The binder covers a patch of methionine–tRNA ligase made of strands and their neighboring loops, where hydrophobic side chains lie among charged ones. The binder is a nanobody, with three variable loops (CDR1 to CDR3) on a framework. Every structure and change in binding described here comes from a computer model, with no laboratory measurement.

Target sequence: MEEAPVEEKKEEIPTEATYSDFAKLELKVGLVKSAEILEKSEKLLRLTVDFGTEERQVLSGIRKFYSPEDVVGKKFVFVTNLQRRKIMGLESQAMIMAAEDENGIVLLQPEKDITPGSKVC

Starting nanobody: EVQLVESGGGLVQPGRSLTLSCAASGFTFSSYDAGWYRQAPGKQRELVAAIIERGTEYADSVKGRFTISRDNAKNSIYLQMNSLRPEDTALYYCARDSSLQPFGPDVWGQGTQVTVSS

Structure prediction before any mutation:
Amino acid sequence: MEEAPVEEKKEEIPTEATYSDFAKLELKVGLVKSAEILEKSEKLLRLTVDFGTEERQVLSGIRKFYSPEDVVGKKFVFVTNLQRRKIMGLESQAMIMAAEDENGIVLLQPEKDITPGSKVC
Amino acid sequence: EVQLVESGGGLVQPGRSLTLSCAASGFTFSSYDAGWYRQAPGKQRELVAAIIERGTEYADSVKGRFTISRDNAKNSIYLQMNSLRPEDTALYYCARDSSLQPFGPDVWGQGTQVTVSS
Repeated sequence: MEEAPVEEKKEEIPTEATYSDFAKLELKVGLVKSAEILEKSEKLLRLTVDFGTEERQVLSGIRKFYSPEDVVGKKFVFVTNLQRRKIMGLESQAMIMAAEDENGIVLLQPEKDITPGSKVC
Repeated sequence: EVQLVESGGGLVQPGRSLTLSCAASGFTFSSYDAGWYRQAPGKQRELVAAIIERGTEYADSVKGRFTISRDNAKNSIYLQMNSLRPEDTALYYCARDSSLQPFGPDVWGQGTQVTVSS
């Protein structure tokens, strides 16, 4: 018999965000111009990403799931205003967005063709 | 459930040593970059030591005094703190970096207090 609500067995549910919270993020479509593996990393790809008015270096731990050939020439969704951090002496200047399930990681793409640098909302 | 649990903090005299431990559950620590951070009252949280793919890194203020290590069999990391100074007084956090997103930690422990005082 279920006496208590299920709250003690549930995973924590995120609190509601305001639109103002969401609006703090800058999300843009980027076109991957080139990609390379980093010889001293088992995890990272280094991407050069075109955002229309500029190119940025992006590091991401997607190497287990994607080769350079899988991503070059494709458009993906990025967060472009996170505080930057150096990894292995390199700086990642945007974050590529991915979805994850029990089978792995899938990168997020625009459903139709769109200009690099387009705002994602 | 992914968790990090720190232990080993306490009150010590200047010049003494202390070892912090961080045990991970719900994931394999060796698959992630990880590190120790500290936050003194009124200060921003700062990196103290990290274990990354290319080895270990230390804040300048602790080089030569602190050593980070990993024991994969115990799914744990450690911070050996030698020659402690009053300036090392802080809440010390263990953290795991995201494997996908190299923008810093995605999992934090609750922290263990280190107080260096005569």

Residues are numbered sequentially along each chain, not by an antibody scheme. Each round mutates the parent sequence, the best nanobody so far, and is judged against it.

## Round 1: Q101→S

What does Q101→S do in CDR3, when the starting nanobody has no reliable placement on the target?

The variant is a poorer predicted binder and is set aside. Its placement is also uncertain, so contacts cannot explain the result.

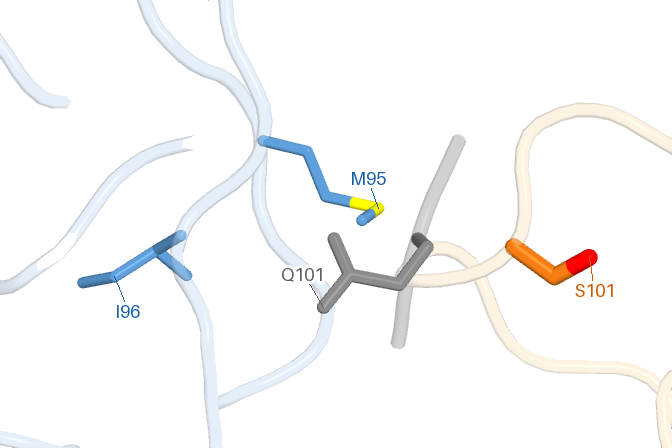
Q101→S near target M95 and I96, with the old side chain gray, the new one orange and target residues blue. In every panel, a dashed line is a polar contact in that particular model; only those that persist from model to model count as bonds in the text.

## Round 2: E53→S and S99→Q

How does the nanobody fare with E53→S in CDR2 and S99→Q in CDR3, where neither old residue has dependable contacts?

It is less likely to bind, by the model, and the parent sequence stays. With the complex still uncertain, neither mutation can be singled out.

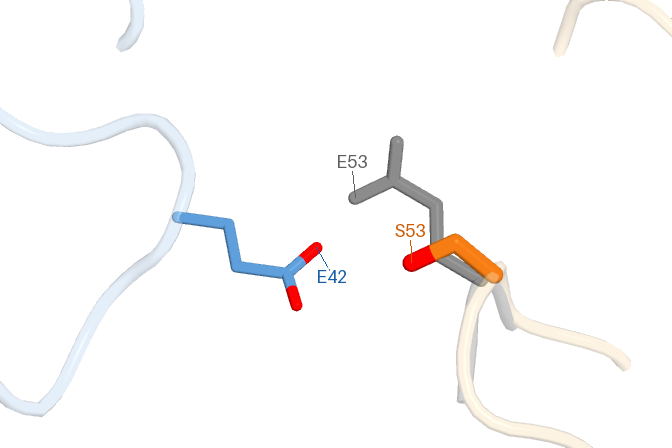
E53→S near target E42, with the old binder laid onto the new pose.

## Round 3: L100→I

Does L100→I matter, swapping a CDR3 leucine with no reliable contacts for its isomer?

The modelled interface improves, and the mutation is kept. Binder I100 forms a backbone-to-backbone hydrogen bond with target G61 and nestles against G61, I62, F65 and I105. Isoleucine branches closer to the backbone than leucine, which may suit this hydrophobic pocket and favor an extended backbone.

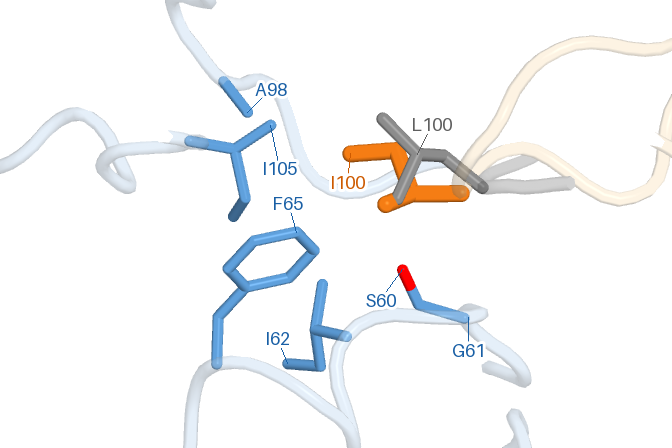
L100→I among target G61, I62, F65 and I105.

## Round 4: I100→W and F103→G

What follows from I100→W in that pocket plus F103→G, at a CDR3 residue resting on target L82 and M95?

The result is a far poorer predicted binder, with no reliable placement, and is dropped. Tryptophan may overfill the pocket, while glycine gives up a hydrophobic ring. Either could be responsible.

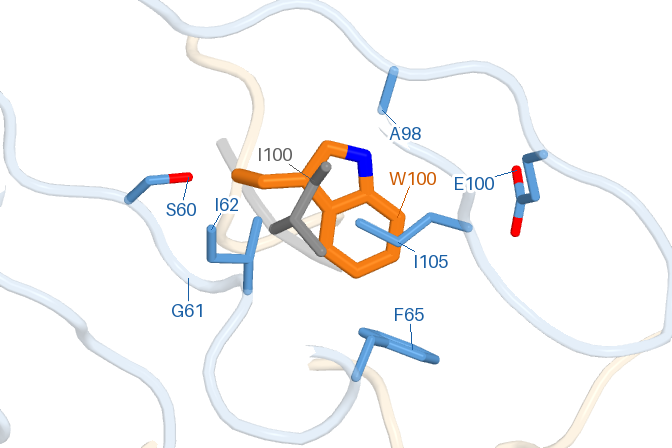
I100→W among target G61, I62, F65 and I105.

## Round 5: P102→Q

In CDR3, P102 lies against target L59 and I87, and its backbone hydrogen-bonds to target R85. What does P102→Q do?

The modelled interface deteriorates sharply, so proline stays. The variant cannot be placed with confidence. Proline probably holds the loop in shape and offers a nonpolar surface, roles that flexible, polar glutamine fills poorly.

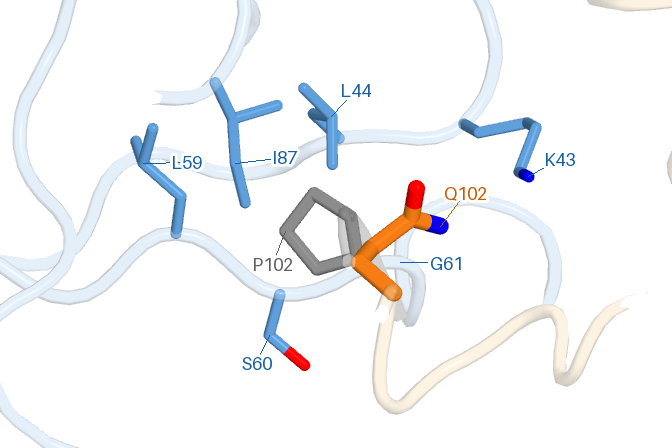
P102→Q near target L44, L59 and I87.

## Round 6: E53→Y and S99→D

Binder E53 hydrogen-bonds to target S41 and the E42 backbone and lies against E42 and K43, while binder S99 grazes target G61 and E100. What comes of E53→Y with S99→D?

Binding becomes much less likely, by the model, and both are discarded. No dependable complex emerges. Tyrosine may disrupt the hydrogen bonds, and aspartate may be repelled by target E100.

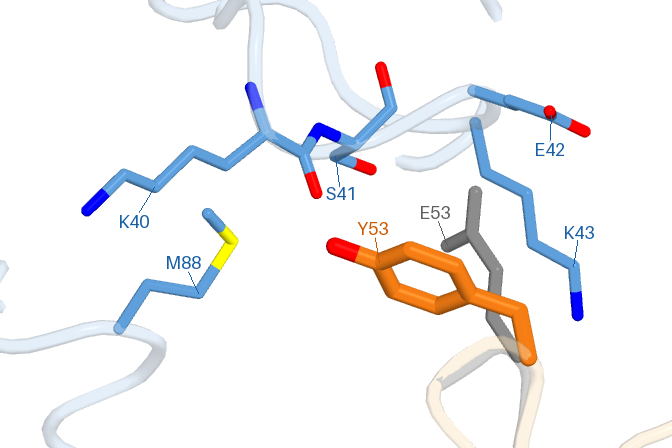
E53→Y near target S41, E42 and K43, with the variant laid onto the earlier design's pose.

## Round 7: E53→Q and I100→L

What about E53→Q, at the hydrogen bonds to target S41 and E42, with I100→L in the pocket by target F65?

This is a much poorer predicted binder, uncertainly placed, and it is not kept. Restoring leucine undoes round 3, which probably explains at least part of the loss. Glutamine's share is unclear.

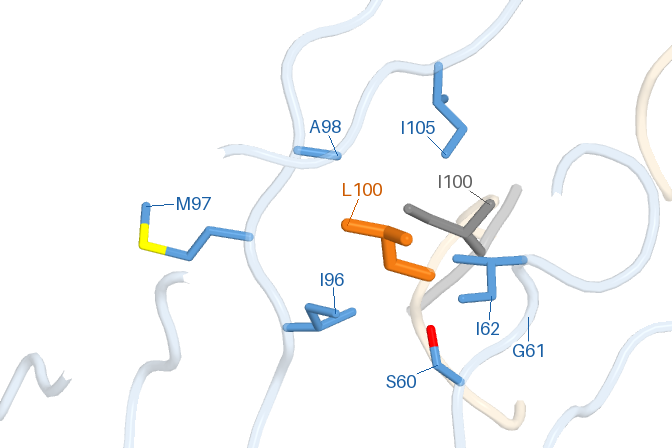
I100→L among target G61, I62, A98 and I105.

## Round 8: E53→Y and P102→I

How does E53→Y, beside target S41 to K43, combine with P102→I, where proline meets target L59, R85 and I87?

The modelled interface deteriorates greatly, leaving the parent sequence in place. The new contacts are too uncertain to read. Isoleucine is nonpolar but lacks proline's backbone constraint, although the tyrosine could equally be the cause.

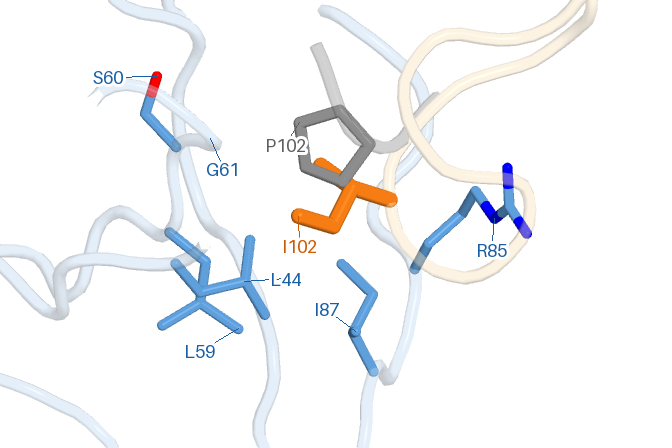
P102→I near target L59, R85 and I87, with the variant laid onto the earlier design's pose.

## Round 9: F103→Y and G104→Y

In CDR3, F103 rests on target L82 and M95, and G104 only brushes target R85. What happens with F103→Y and G104→Y?

The pair gives a better predicted binder and is carried forward. The nanobody shifts: its Y103 lies against target R85 and I87 and hydrogen-bonds to the K86 backbone, while its Y104 takes over target L82 and M95. The wider coverage probably helps, though neither mutation can be credited alone.

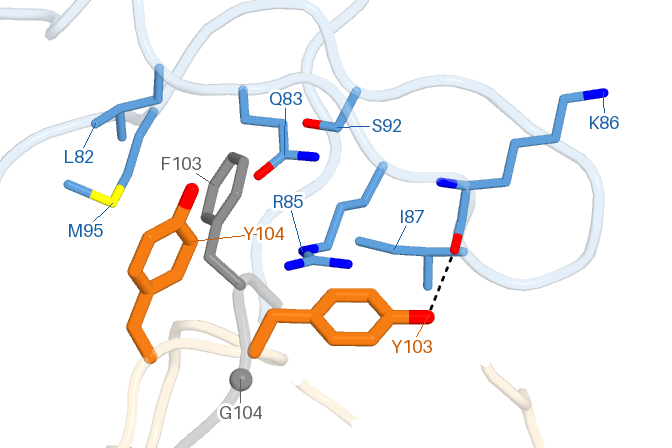
F103→Y and G104→Y near target L82, R85, K86, I87 and M95.

## Round 10: R54→D and G55→Y

In CDR2, R54 forms a salt bridge with target E42, and G55 has no consistent partner. What do R54→D and G55→Y change?

By the model, the nanobody is more likely to bind, and both join the parent sequence. Binder D54 makes no lasting contact, but binder Y55 leans on target M88. Covering that methionine may outweigh the lost salt bridge, though the two effects are not separated.

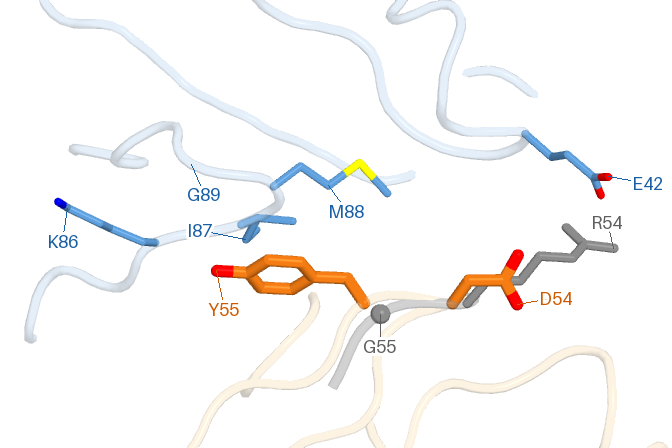
R54→D and G55→Y near target E42, I87 and M88.

## Round 11: E53→Y

What does E53→Y do alone, now that the glutamate touches target K43 and M88 besides hydrogen-bonding to S41 and the E42 backbone?

It makes a far poorer predicted binder, so glutamate stays. Tyrosine meets target K43 and L44 without those hydrogen bonds, and the nanobody shifts. Binder Y103 loses its bond to target K86, binder Y104 leaves target M95, and framework L47 leaves target R85. Glutamate's hydrogen bonds seem to anchor the whole arrangement, despite the like charge of target E42 nearby.

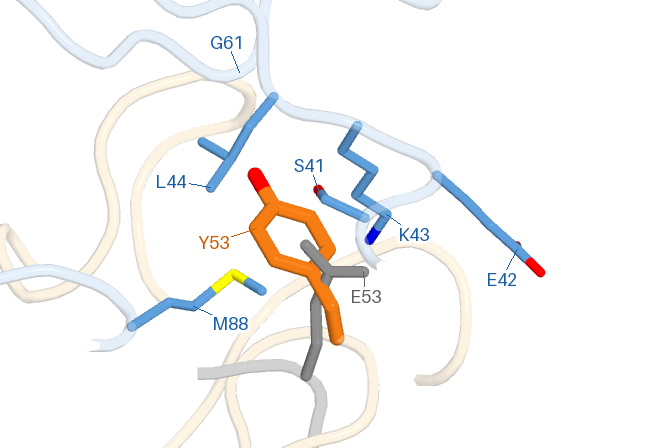
E53→Y near target S41, E42, K43 and L44.

## Round 12: Y103→W

Binder Y103 lies along target R85 and I87 and hydrogen-bonds to the K86 backbone. How does Y103→W compare?

The modelled interface deteriorates, and tyrosine is retained. Tryptophan also reaches target L59 and S92 but lacks the hydrogen bond. Other contacts come and go, with binder P102 trading target I87 for L44. The extra bulk apparently does not repay the lost bond and the rearrangement.

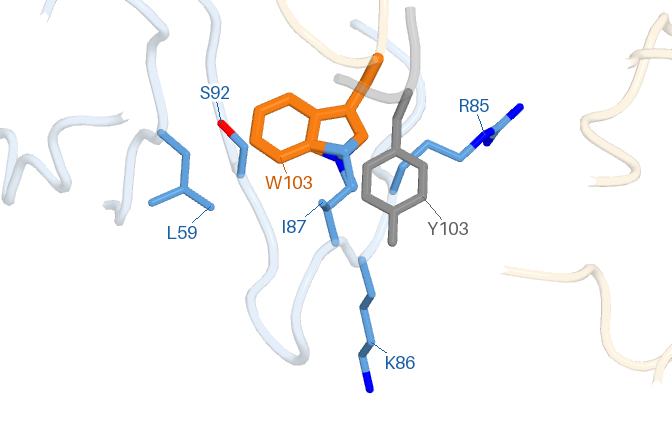
Y103→W near target L59, R85, K86, I87 and S92.

## Round 13: Y104→L

What is the effect of Y104→L, where tyrosine touches target L82 and M95 and hydrogen-bonds to the Q83 backbone?

The variant is a better predicted binder and becomes the parent sequence. Leucine keeps only the contact with target M95, so the contacts do not explain the gain. A smaller hydrophobic side chain may simply fit there more easily.

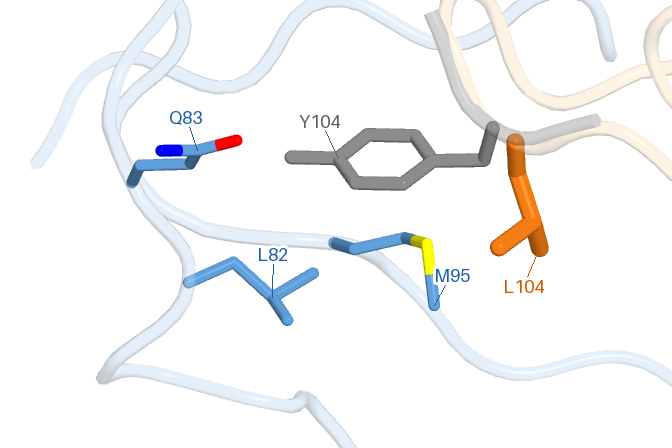
Y104→L near target L82, Q83 and M95.

## Round 14: E53→I and Y103→E

What if E53→I and Y103→E together replace the residues hydrogen-bonded to target S41 and E42 and to target K86?

The model makes binding far less likely, and neither is kept. The nanobody shifts, with its I53 touching only target K43 and its E103 just skimming target R85. Both sites lose their hydrogen bonds, so both may contribute.

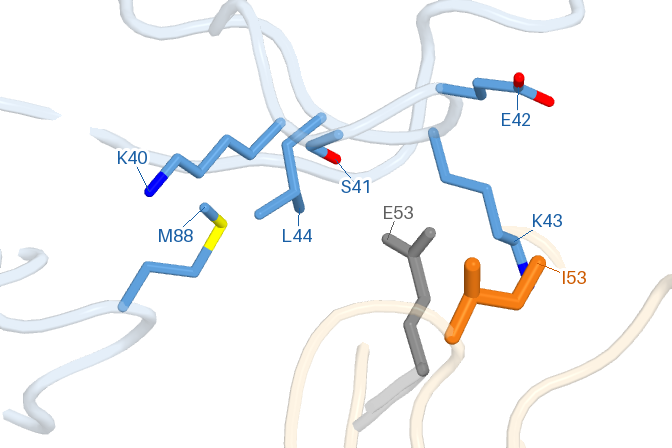
E53→I near target S41, E42 and K43.

## Round 15: Q101→F and Y103→H

Binder Q101 rests on target M95 and hydrogen-bonds to the I96 backbone, while binder Y103 engages target R85 to I87. How do Q101→F and Y103→H fare?

They yield a much poorer predicted binder and are dropped. Histidine preserves tyrosine's contacts, whereas phenylalanine touches target M95 and I96 without the hydrogen bond. That hints at the glutamine's importance but does not isolate it.

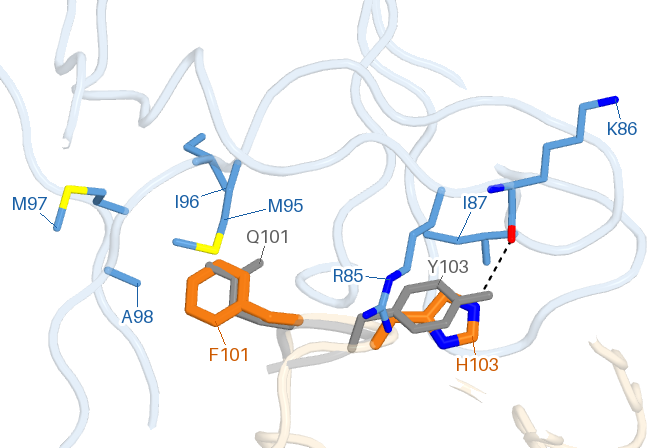
Q101→F and Y103→H near target R85, K86, I87, M95 and I96.

## Round 16: Y55→F and Q101→I

What results from Y55→F, at a ring covering target I87 and M88, plus Q101→I, at the bond to target I96?

The modelled interface deteriorates steeply, and the parent sequence stands. Phenylalanine touches target K40 and M88, and isoleucine keeps target M95 but not the hydrogen bond. Binder S99 also loses a bond to target E100, and binder I100 loses target I62 and F65. Glutamine may steady this stretch of CDR3, though Y55→F could share the blame.

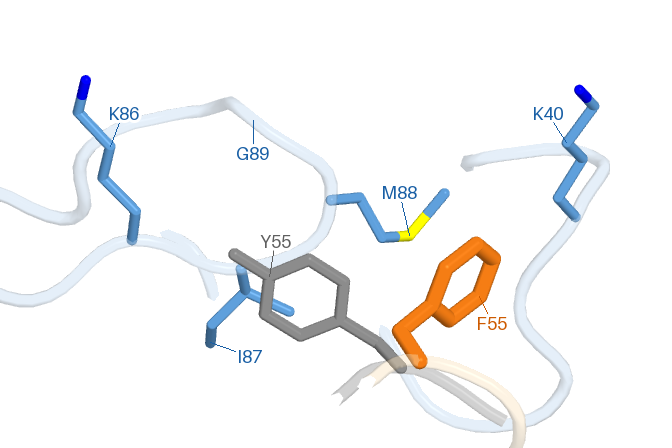
Y55→F near target K40, I87 and M88.

## Round 17: Y103→K

What does Y103→K do, replacing the ring that lies on target R85 and I87 and bonds to K86?

The nanobody is less likely to bind, by the model, so tyrosine remains. Lysine keeps the hydrogen bond to the target K86 backbone but loses the contacts on either side, and binder L47, I52 and I100 lose contacts too. Taken with tryptophan, this suggests that the site favors a ring and a hydrogen bond together.

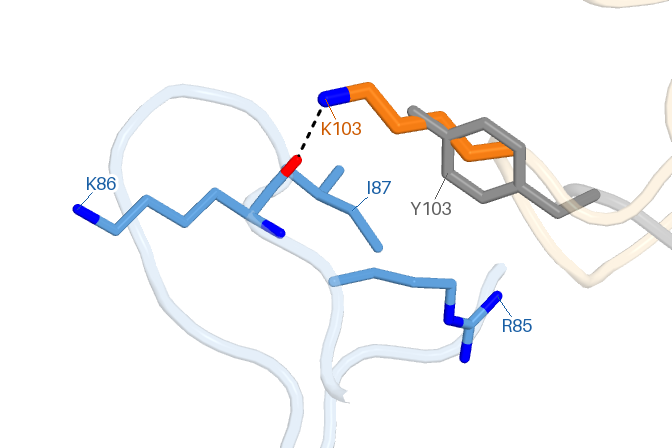
Y103→K near target R85, K86 and I87.

## What does this target want from a binder?

The best design comes from round 13 and is a far better predicted binder than the start, with a confidently modelled interface. It carries R54→D, G55→Y, L100→I, F103→Y and G104→L.

Final sequence: EVQLVESGGGLVQPGRSLTLSCAASGFTFSSYDAGWYRQAPGKQRELVAAIIEDYTEYADSVKGRFTISRDNAKNSIYLQMNSLRPEDTALYYCARDSSIQPYLPDVWGQGTQVTVSS

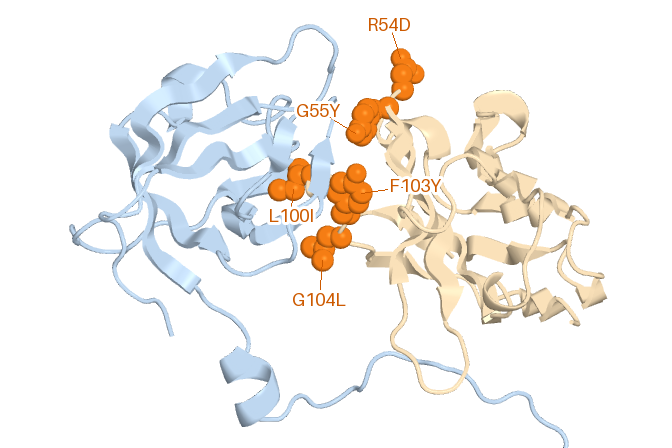
The whole final complex, with the target pale blue, the binder pale orange and side chains that differ from the start as orange spheres.

The predictions favor a CDR3 that combines hydrophobic fit with hydrogen bonds to the target's backbone. They prefer isoleucine at binder position 100, for the pocket of target G61, I62, F65 and I105. Next come glutamine at 101 to bond with target I96, rigid proline at 102 against target I87, tyrosine at 103 along target R85 to I87, and leucine at 104 on target M95.

In CDR2, they favor glutamate at 53, bonded to target S41 and E42, and tyrosine at 55 over target I87 and M88, though its gain comes paired with R54→D. Further support, never tested singly, comes from binder D33 in a salt bridge with target K43, binder S99 bonded to target E100, and binder L47 and I52 against target R85 and I87.

The predictions argue against tyrosine at binder position 53, leucine at 100, glutamine at 102, and tryptophan or lysine at 103. Paired mutations also caution against nonpolar side chains at 101. Across positions 53, 101 and 103, every variant that gives up an established hydrogen bond is a poorer predicted binder.